Interviewer: The target is a transposase family protein from bacteria, and the binder is a small protein of 78 residues.
Target sequence: MTQQELFAAALGLVAPWKVVRIEFSAAEKRLDIHLDFDRGSLFPCPNCQALGKAYDTTDDCWRHLNFFQHAAFLHARVPRCDCQSCHTIRKVAVPWARPGSGFYPFV
Starting binder sequence: SNYFKEGSDFIYLFYEMMVKGSKEADKRVEKKIKKLKKKKKKKGKKVTEKDIFSVKIDVSIEFFEKYIKKQKKKKKKQ
Structures and outcomes here are all computed: each change is judged by how a structure prediction model scores the interface, and nothing is measured. The first variant changes glutamate 49 to aspartate and phenylalanine 53 to tryptophan, both in the binder's third helix. What do the old residues touch?

Designer: Glu49 lies against the target's Ser25 and Ala26 and hydrogen-bonds to the backbone of Ala26. Phe53 sits among the target's Gln3, Ile22, Phe24, Leu31 and Phe67. The variant scores level with the baseline, so the starting design stays. Asp49 keeps the hydrogen bond, and Trp53 keeps its neighbors while adding Phe7 and a hydrogen bond to Gln3. Probably both swaps preserve the essentials: an acid at 49, an aromatic ring at 53.

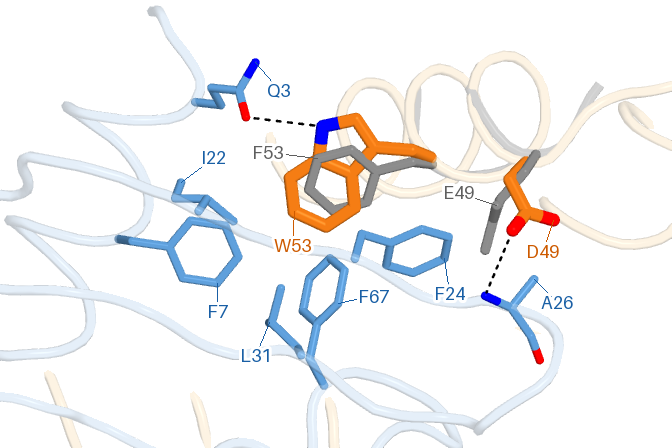
Phenylalanine 53 to tryptophan and glutamate 49 to aspartate, with old side chains gray, new ones orange and the target's Gln3, Phe7, Ile22, Phe24, Ala26, Leu31 and Phe67 blue. Only one of the repeated predictions is pictured each time, with dashes for its possible hydrogen bonds; the description keeps to bonds found in a majority of the models.

Interviewer: Next, isoleucine 11 to lysine in the first helix, with lysine 56 to methionine in the third.

Designer: Ile11 touches the target's Leu11, Trp96 and Tyr104. Lys56 lies on Phe67 and Phe68 and hydrogen-bonds to Gln69 and His70. This variant scores above the baseline, and both changes are carried forward. The pose shifts, leaving Lys11 only grazing the target around Ala9 to Gly12, while Met56 rests on Phe24, Phe67, Phe68 and His70. An uncharged, greasy side chain likely suits that aromatic patch, though the two changes aren't separated.

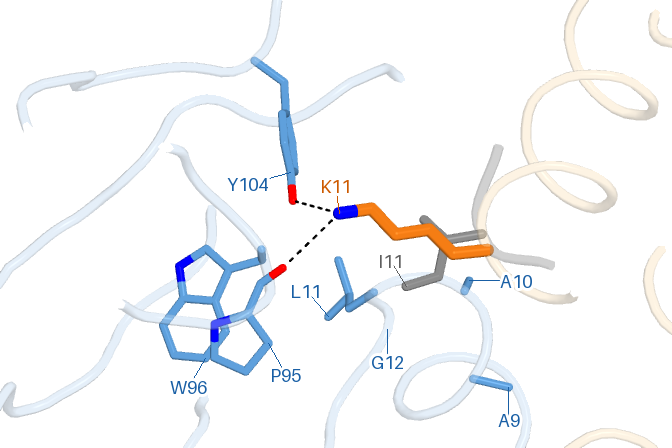
Isoleucine 11 to lysine, the old binder laid onto the new pose, with the target's Ala9, Ala10, Leu11, Gly12, Pro95, Trp96 and Tyr104.

Interviewer: On that baseline, tyrosine 3 to aspartate in the loop before the first helix, and methionine 56 to isoleucine?

Designer: Tyr3 has no steady contact with the target, and Met56 has the four neighbors just listed. The score falls below the baseline, which stays put. Ile56 keeps the three phenylalanines but loses His70, and nearby Phe53 loses Phe67. Perhaps the shorter, branched side chain fills this patch less well, but Asp3 could also contribute.

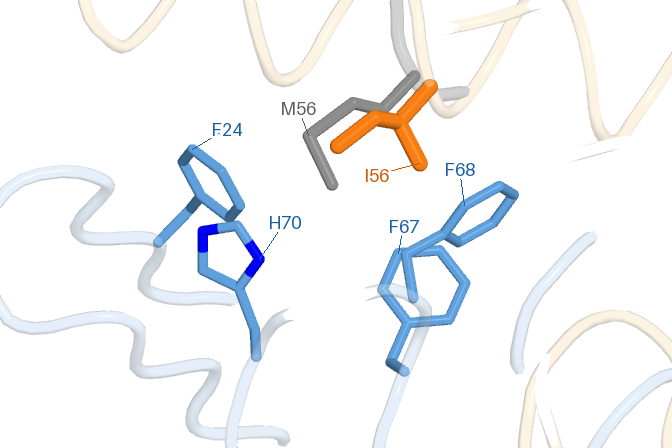
Methionine 56 to isoleucine, beside the target's Phe24, Phe67, Phe68 and His70.

Interviewer: What about phenylalanine 10 to leucine in the first helix, together with phenylalanine 53 to serine?

Designer: Phe10 touches the target's Ala9 and Ala10. Phe53 now reaches Gln3, Phe7, Ile22, Phe24, Leu31 and Phe67. The result lands far below the baseline, and neither change is kept. The model no longer places either new residue reliably against the target. A small, polar serine plausibly can't replace a ring in so greasy a pocket, though Leu10 may share the blame.

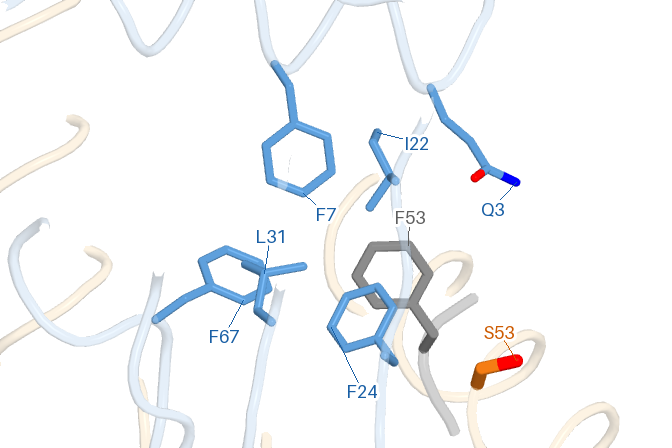
Phenylalanine 53 to serine, among the target's Gln3, Phe7, Ile22, Phe24, Leu31 and Phe67.

Interviewer: Then valine 19 to isoleucine in the first helix and valine 29 to isoleucine in the second.

Designer: Val19 makes no steady contact; Val29 rests on the target's Phe68. No real difference: the variant scores level with the baseline, which is retained. Ile19 is still without a partner and Ile29 still touches Phe68. One extra carbon on each side chain is presumably too small a change to matter here.

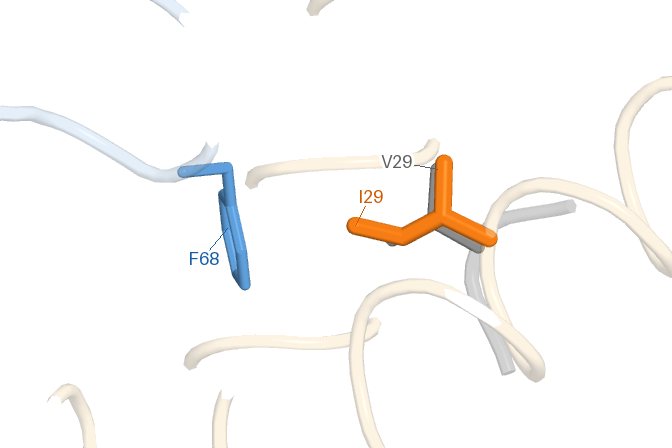
Valine 29 to isoleucine, next to the target's Phe68.

Interviewer: Back in the third helix, isoleucine 52 to valine and methionine 56 to leucine?

Designer: Ile52 touches the target's Phe24, and Met56 spans Phe24, Phe67, Phe68 and His70. Again the score is about level, and the baseline stands. Val52 holds Phe24; Leu56 keeps the three phenylalanines without His70. All of these side chains are greasy and of similar size, which likely explains the tolerance.

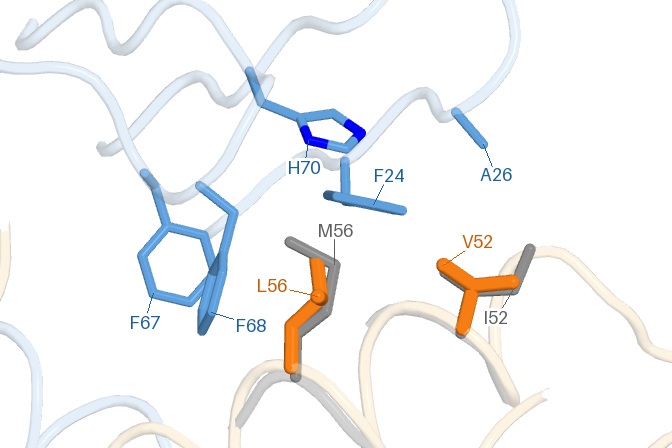
Methionine 56 to leucine and isoleucine 52 to valine, near the target's Phe24, Ala26, Phe67, Phe68 and His70.

Interviewer: And glutamate 49 to asparagine with isoleucine 61 to alanine, also in the third helix?

Designer: Glu49 touches Ser25 and Ala26 on the target and hydrogen-bonds to the backbone of Ala26 and Ala27. Ile61 lies on Met1 and Leu6. The variant scores level with the baseline, so neither change is adopted. The pose shifts; Asn49 keeps the bond to Ala26's backbone, while Ala61 loses steady contact. Asparagine can still hydrogen-bond without a charge, which may be enough.

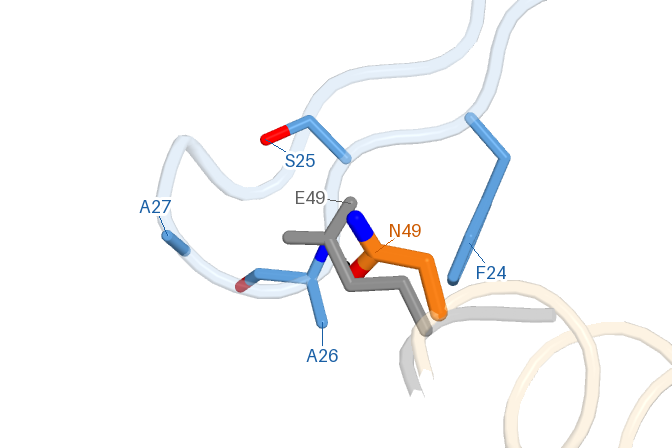
Glutamate 49 to asparagine, by the target's Phe24, Ser25, Ala26 and Ala27.

Interviewer: Now a charge reversal: glutamate 49 to arginine, with tyrosine 15 to lysine in the first helix.

Designer: Tyr15 touches the target's Leu65, and Glu49 has the contacts just described. This one scores far below the baseline, which remains. Lys15 still reaches Leu65, but Arg49 merely brushes Phe24 and Ala26, with no hydrogen bond. Swapping an acid for a longer, positively charged side chain probably costs that anchor, although Lys15 isn't cleared.

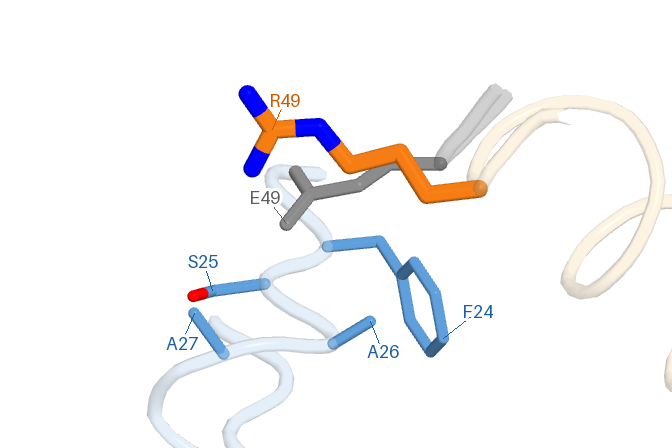
Glutamate 49 to arginine, facing the target's Phe24, Ser25, Ala26 and Ala27.

Interviewer: How does isoleucine 52 to methionine fare with methionine 56 to isoleucine?

Designer: Ile52 starts on the target's Phe24, and Met56 on Phe24, Phe67, Phe68 and His70. The pair scores below the baseline and is dropped. Met52 moves to Ala26, Ile56 loses His70, and Phe53 loses Phe67, though Phe64 gains Leu6. Exchanging the two shapes seems to fit the aromatic patch less well; which change matters more is unclear.

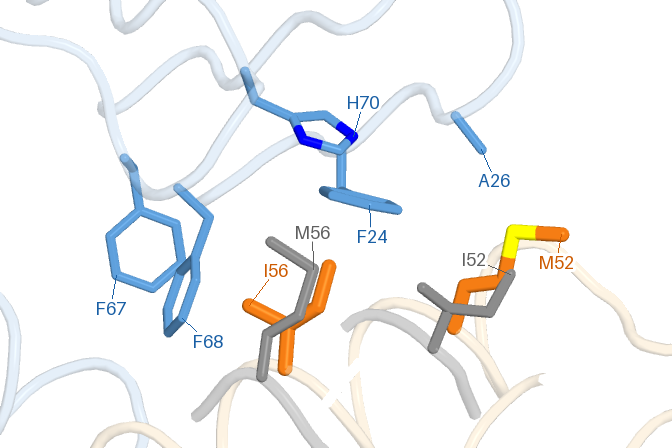
Methionine 56 to isoleucine and isoleucine 52 to methionine, around the target's Phe24, Ala26, Phe67, Phe68 and His70.

Interviewer: Aspartate 26 to serine in the second helix, and glutamate 49 to leucine?

Designer: Asp26 only grazes the target's Phe68 and Gln69, whereas Glu49 bonds to the backbone of Ala26 and Ala27 and touches Ser25. The score drops far below the baseline, which is unchanged. Neither new residue is placed with confidence. Leucine can't make a side-chain hydrogen bond, a likely part of the loss, but Ser26 changes at the same time.

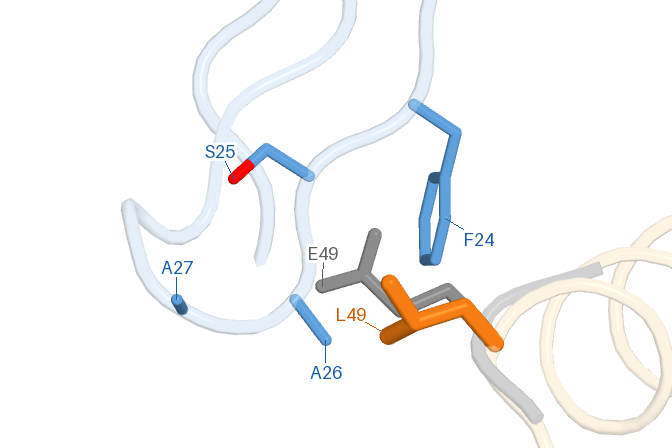
Glutamate 49 to leucine, near the target's Phe24, Ser25, Ala26 and Ala27.

Interviewer: Aspartate 26 to methionine, then, with valine 59 to phenylalanine in the third helix.

Designer: Both old residues touch the target only lightly, Asp26 at Phe68 and Gln69, Val59 at Phe68. The variant comes out level, and the baseline holds. Yet contacts increase: Met26 settles on Phe68 and Gln69, Phe59 on Phe68, and Ser60 and Phe64 both gain Leu6. The contacts don't explain why the score fails to follow.

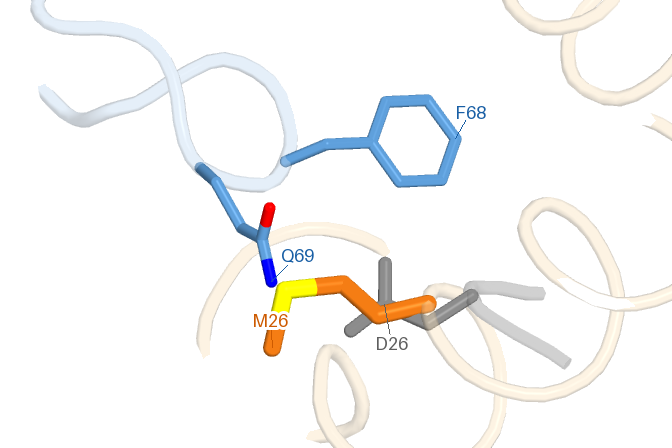
Aspartate 26 to methionine, against the target's Phe68 and Gln69.

Interviewer: What of tyrosine 15 to phenylalanine and phenylalanine 53 to proline?

Designer: Tyr15 touches Leu65, and Phe53 fills its pocket of Gln3, Phe7, Ile22, Phe24, Leu31 and Phe67 on the target. The score comes in below the baseline, so both are set aside. Phe15 keeps Leu65, while Pro53 is left with Phe24 and Ala26 as the pose shifts. Proline lacks the aromatic ring and tends to disturb a helix, so it's the likelier problem.

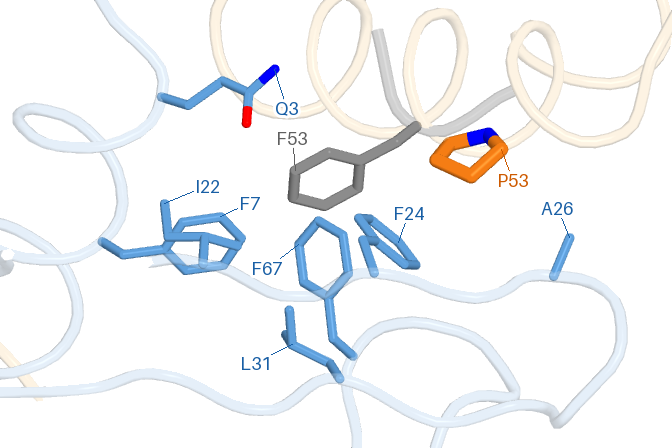
Phenylalanine 53 to proline, with the target's Gln3, Phe7, Ile22, Phe24, Ala26, Leu31 and Phe67.

Interviewer: Phenylalanine 10 to arginine, and phenylalanine 53 to tryptophan once more?

Designer: Phe10 lies on the target's Ala9 and Ala10; Phe53 has the same pocket as before. Here the score rises above the baseline, and both changes are carried forward. Arg10 has no steady contact, but Trp53 keeps every neighbor and adds a hydrogen bond to Gln3. The pose shifts too, bringing Glu49 to Phe24 and Phe64 to Leu6 and Ala9. A larger ring that can also hydrogen-bond may help, though Arg10's share is unknown.

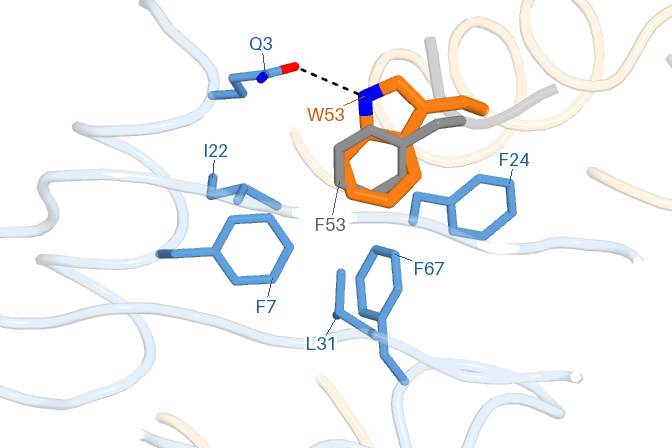
Phenylalanine 53 to tryptophan, surrounded by the target's Gln3, Phe7, Ile22, Phe24, Leu31 and Phe67.

Interviewer: With those in place, glycine 7 to proline at the start of the first helix, and glutamate 49 to aspartate?

Designer: Gly7 has no steady contact. Glu49 touches the target's Phe24, Ser25 and Ala26 and bonds to Ala26's backbone. Level again, so the baseline is kept. Asp49 retains the bond, Phe24 and Ala26 but not Ser25, and Ile61 loses Leu6. The shorter acid apparently does the same job.

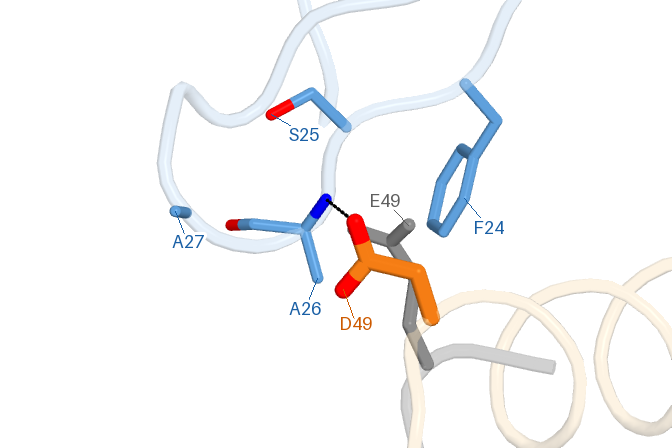
Glutamate 49 to aspartate, at the target's Phe24, Ser25, Ala26 and Ala27.

Interviewer: Next come glutamate 49 to isoleucine and phenylalanine 64 to leucine, the latter near the end of the third helix.

Designer: Glu49 has the contacts just given, and Phe64 touches the target's Met1, Leu6 and Ala9. The variant scores below the baseline and goes no further. Leu64 keeps all its neighbors, but Ile49 retains only Phe24, and Met56 loses His70 as the pose shifts. Losing the polar group at 49 is the likelier cause, not a proven one.

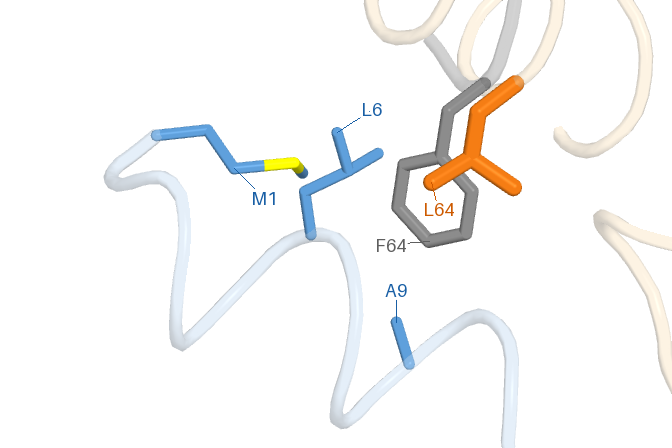
Phenylalanine 64 to leucine, on the target's Met1, Leu6 and Ala9.

Interviewer: Arginine 10 to glutamine, and tryptophan 53 to glycine?

Designer: Arg10 has no steady contact, while Trp53 fills the pocket and hydrogen-bonds to Gln3. The score is far below the baseline, which stays. Gln10 brushes the target's Ala9, Ala10 and Gly12; Gly53 barely meets Phe24. Glu49 also slips, its hydrogen bond moving to Ala27's backbone. Removing the whole side chain at 53 probably empties the pocket.

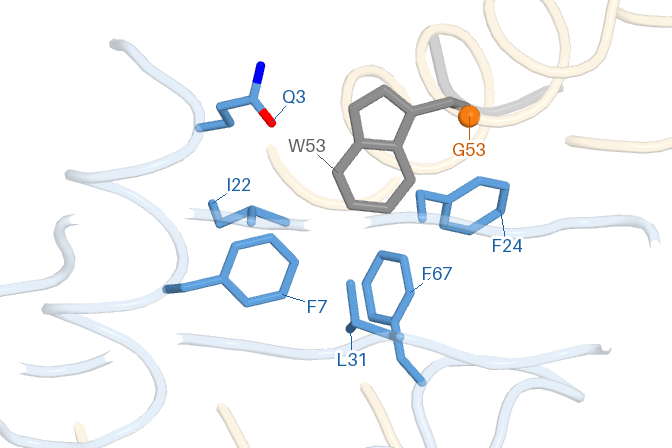
Tryptophan 53 to glycine, where the target's Gln3, Phe7, Ile22, Phe24, Leu31 and Phe67 meet the helix.

Interviewer: Phenylalanine 4 to tyrosine in the opening loop, with isoleucine 57 to valine in the third helix?

Designer: Phe4 touches the target's Gly12, and Ile57 touches Gln3 and Phe7. The variant scores level with the baseline and isn't taken up. Still, the pose shifts and Tyr4 meets a whole new set: Cys61, Trp62, Arg63, Phe73, Tyr104, Pro105 and Phe106, plus a backbone-to-backbone hydrogen bond with Tyr104. Val57 keeps only Gln3. Why so many new contacts bring no gain, the structure doesn't show.

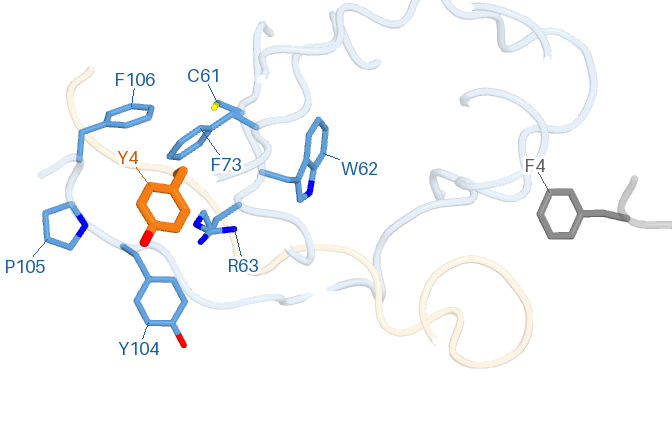
Phenylalanine 4 to tyrosine, the old binder laid onto the new pose, with the target's Cys61, Trp62, Arg63, Phe73, Tyr104, Pro105 and Phe106.

Interviewer: And glutamate 49 to aspartate with serine 60 to histidine, both in the third helix?

Designer: Glu49 touches the target's Phe24, Ser25 and Ala26 and bonds to Ala26's backbone; Ser60 touches Phe67. This variant scores far above the baseline, and both changes are carried forward. Asp49 keeps its three neighbors but not the hydrogen bond, and His60 rests on Phe68. The pose shifts: Arg10 gains Gly12, Leu13 gains Leu6 and Met18 gains Phe7, while Tyr15, Ala25 and Asp26 lose contacts. An aromatic histidine may suit Phe68, but the contacts don't account for so large a rise.

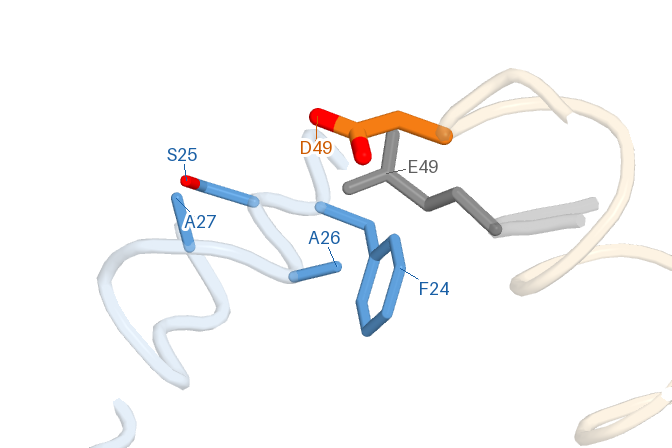
Glutamate 49 to aspartate, alongside the target's Phe24, Ser25, Ala26 and Ala27.

Interviewer: Where does that leave the design?

Designer: That last variant is the best overall, scoring far above the starting design. It carries lysine 11, methionine 56, arginine 10, tryptophan 53, aspartate 49 and histidine 60.
Final binder sequence: SNYFKEGSDRKYLFYEMMVKGSKEADKRVEKKIKKLKKKKKKKGKKVTDKDIWSVMIDVHIEFFEKYIKKQKKKKKKQ

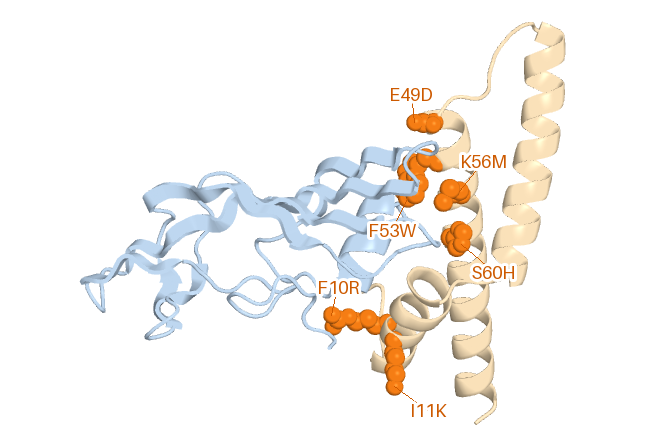
The whole final complex, target pale blue and binder pale orange, with the side chains that differ from the start as orange spheres.

Interviewer: So what does this target want from a binder?

Designer: The predictions favor a third helix that carries most of the interface. Position 53 wants a large aromatic side chain for the pocket around Gln3, Ile22, Phe24 and Leu31: phenylalanine serves and tryptophan does at least as well, while every variant with serine, proline or glycine there scores lower. Position 49 favors a short polar side chain, ideally an acid, beside Ala26. Asparagine is tolerated; arginine, leucine and isoleucine appear only in variants that lose ground, always alongside another change.

At 56, an unbranched greasy side chain looks best against Phe24 and Phe68. Methionine works and leucine holds level, but both variants with isoleucine score lower. Histidine at 60 is promising, though tried only once and with aspartate 49.

The first helix supports this with Leu13, Phe14 and Met18 against the target's Leu6, Ala10 and Phe67. Position 10 doesn't need a greasy residue, since arginine is accepted there. Small greasy swaps at 19 and 29 change little.

What to avoid, on these predictions, is shrinking the side chain at 53 or putting a positive or purely greasy one at 49. Nor is adding contacts a goal in itself: tyrosine 4 and methionine 26 both gain them in variants that only score level.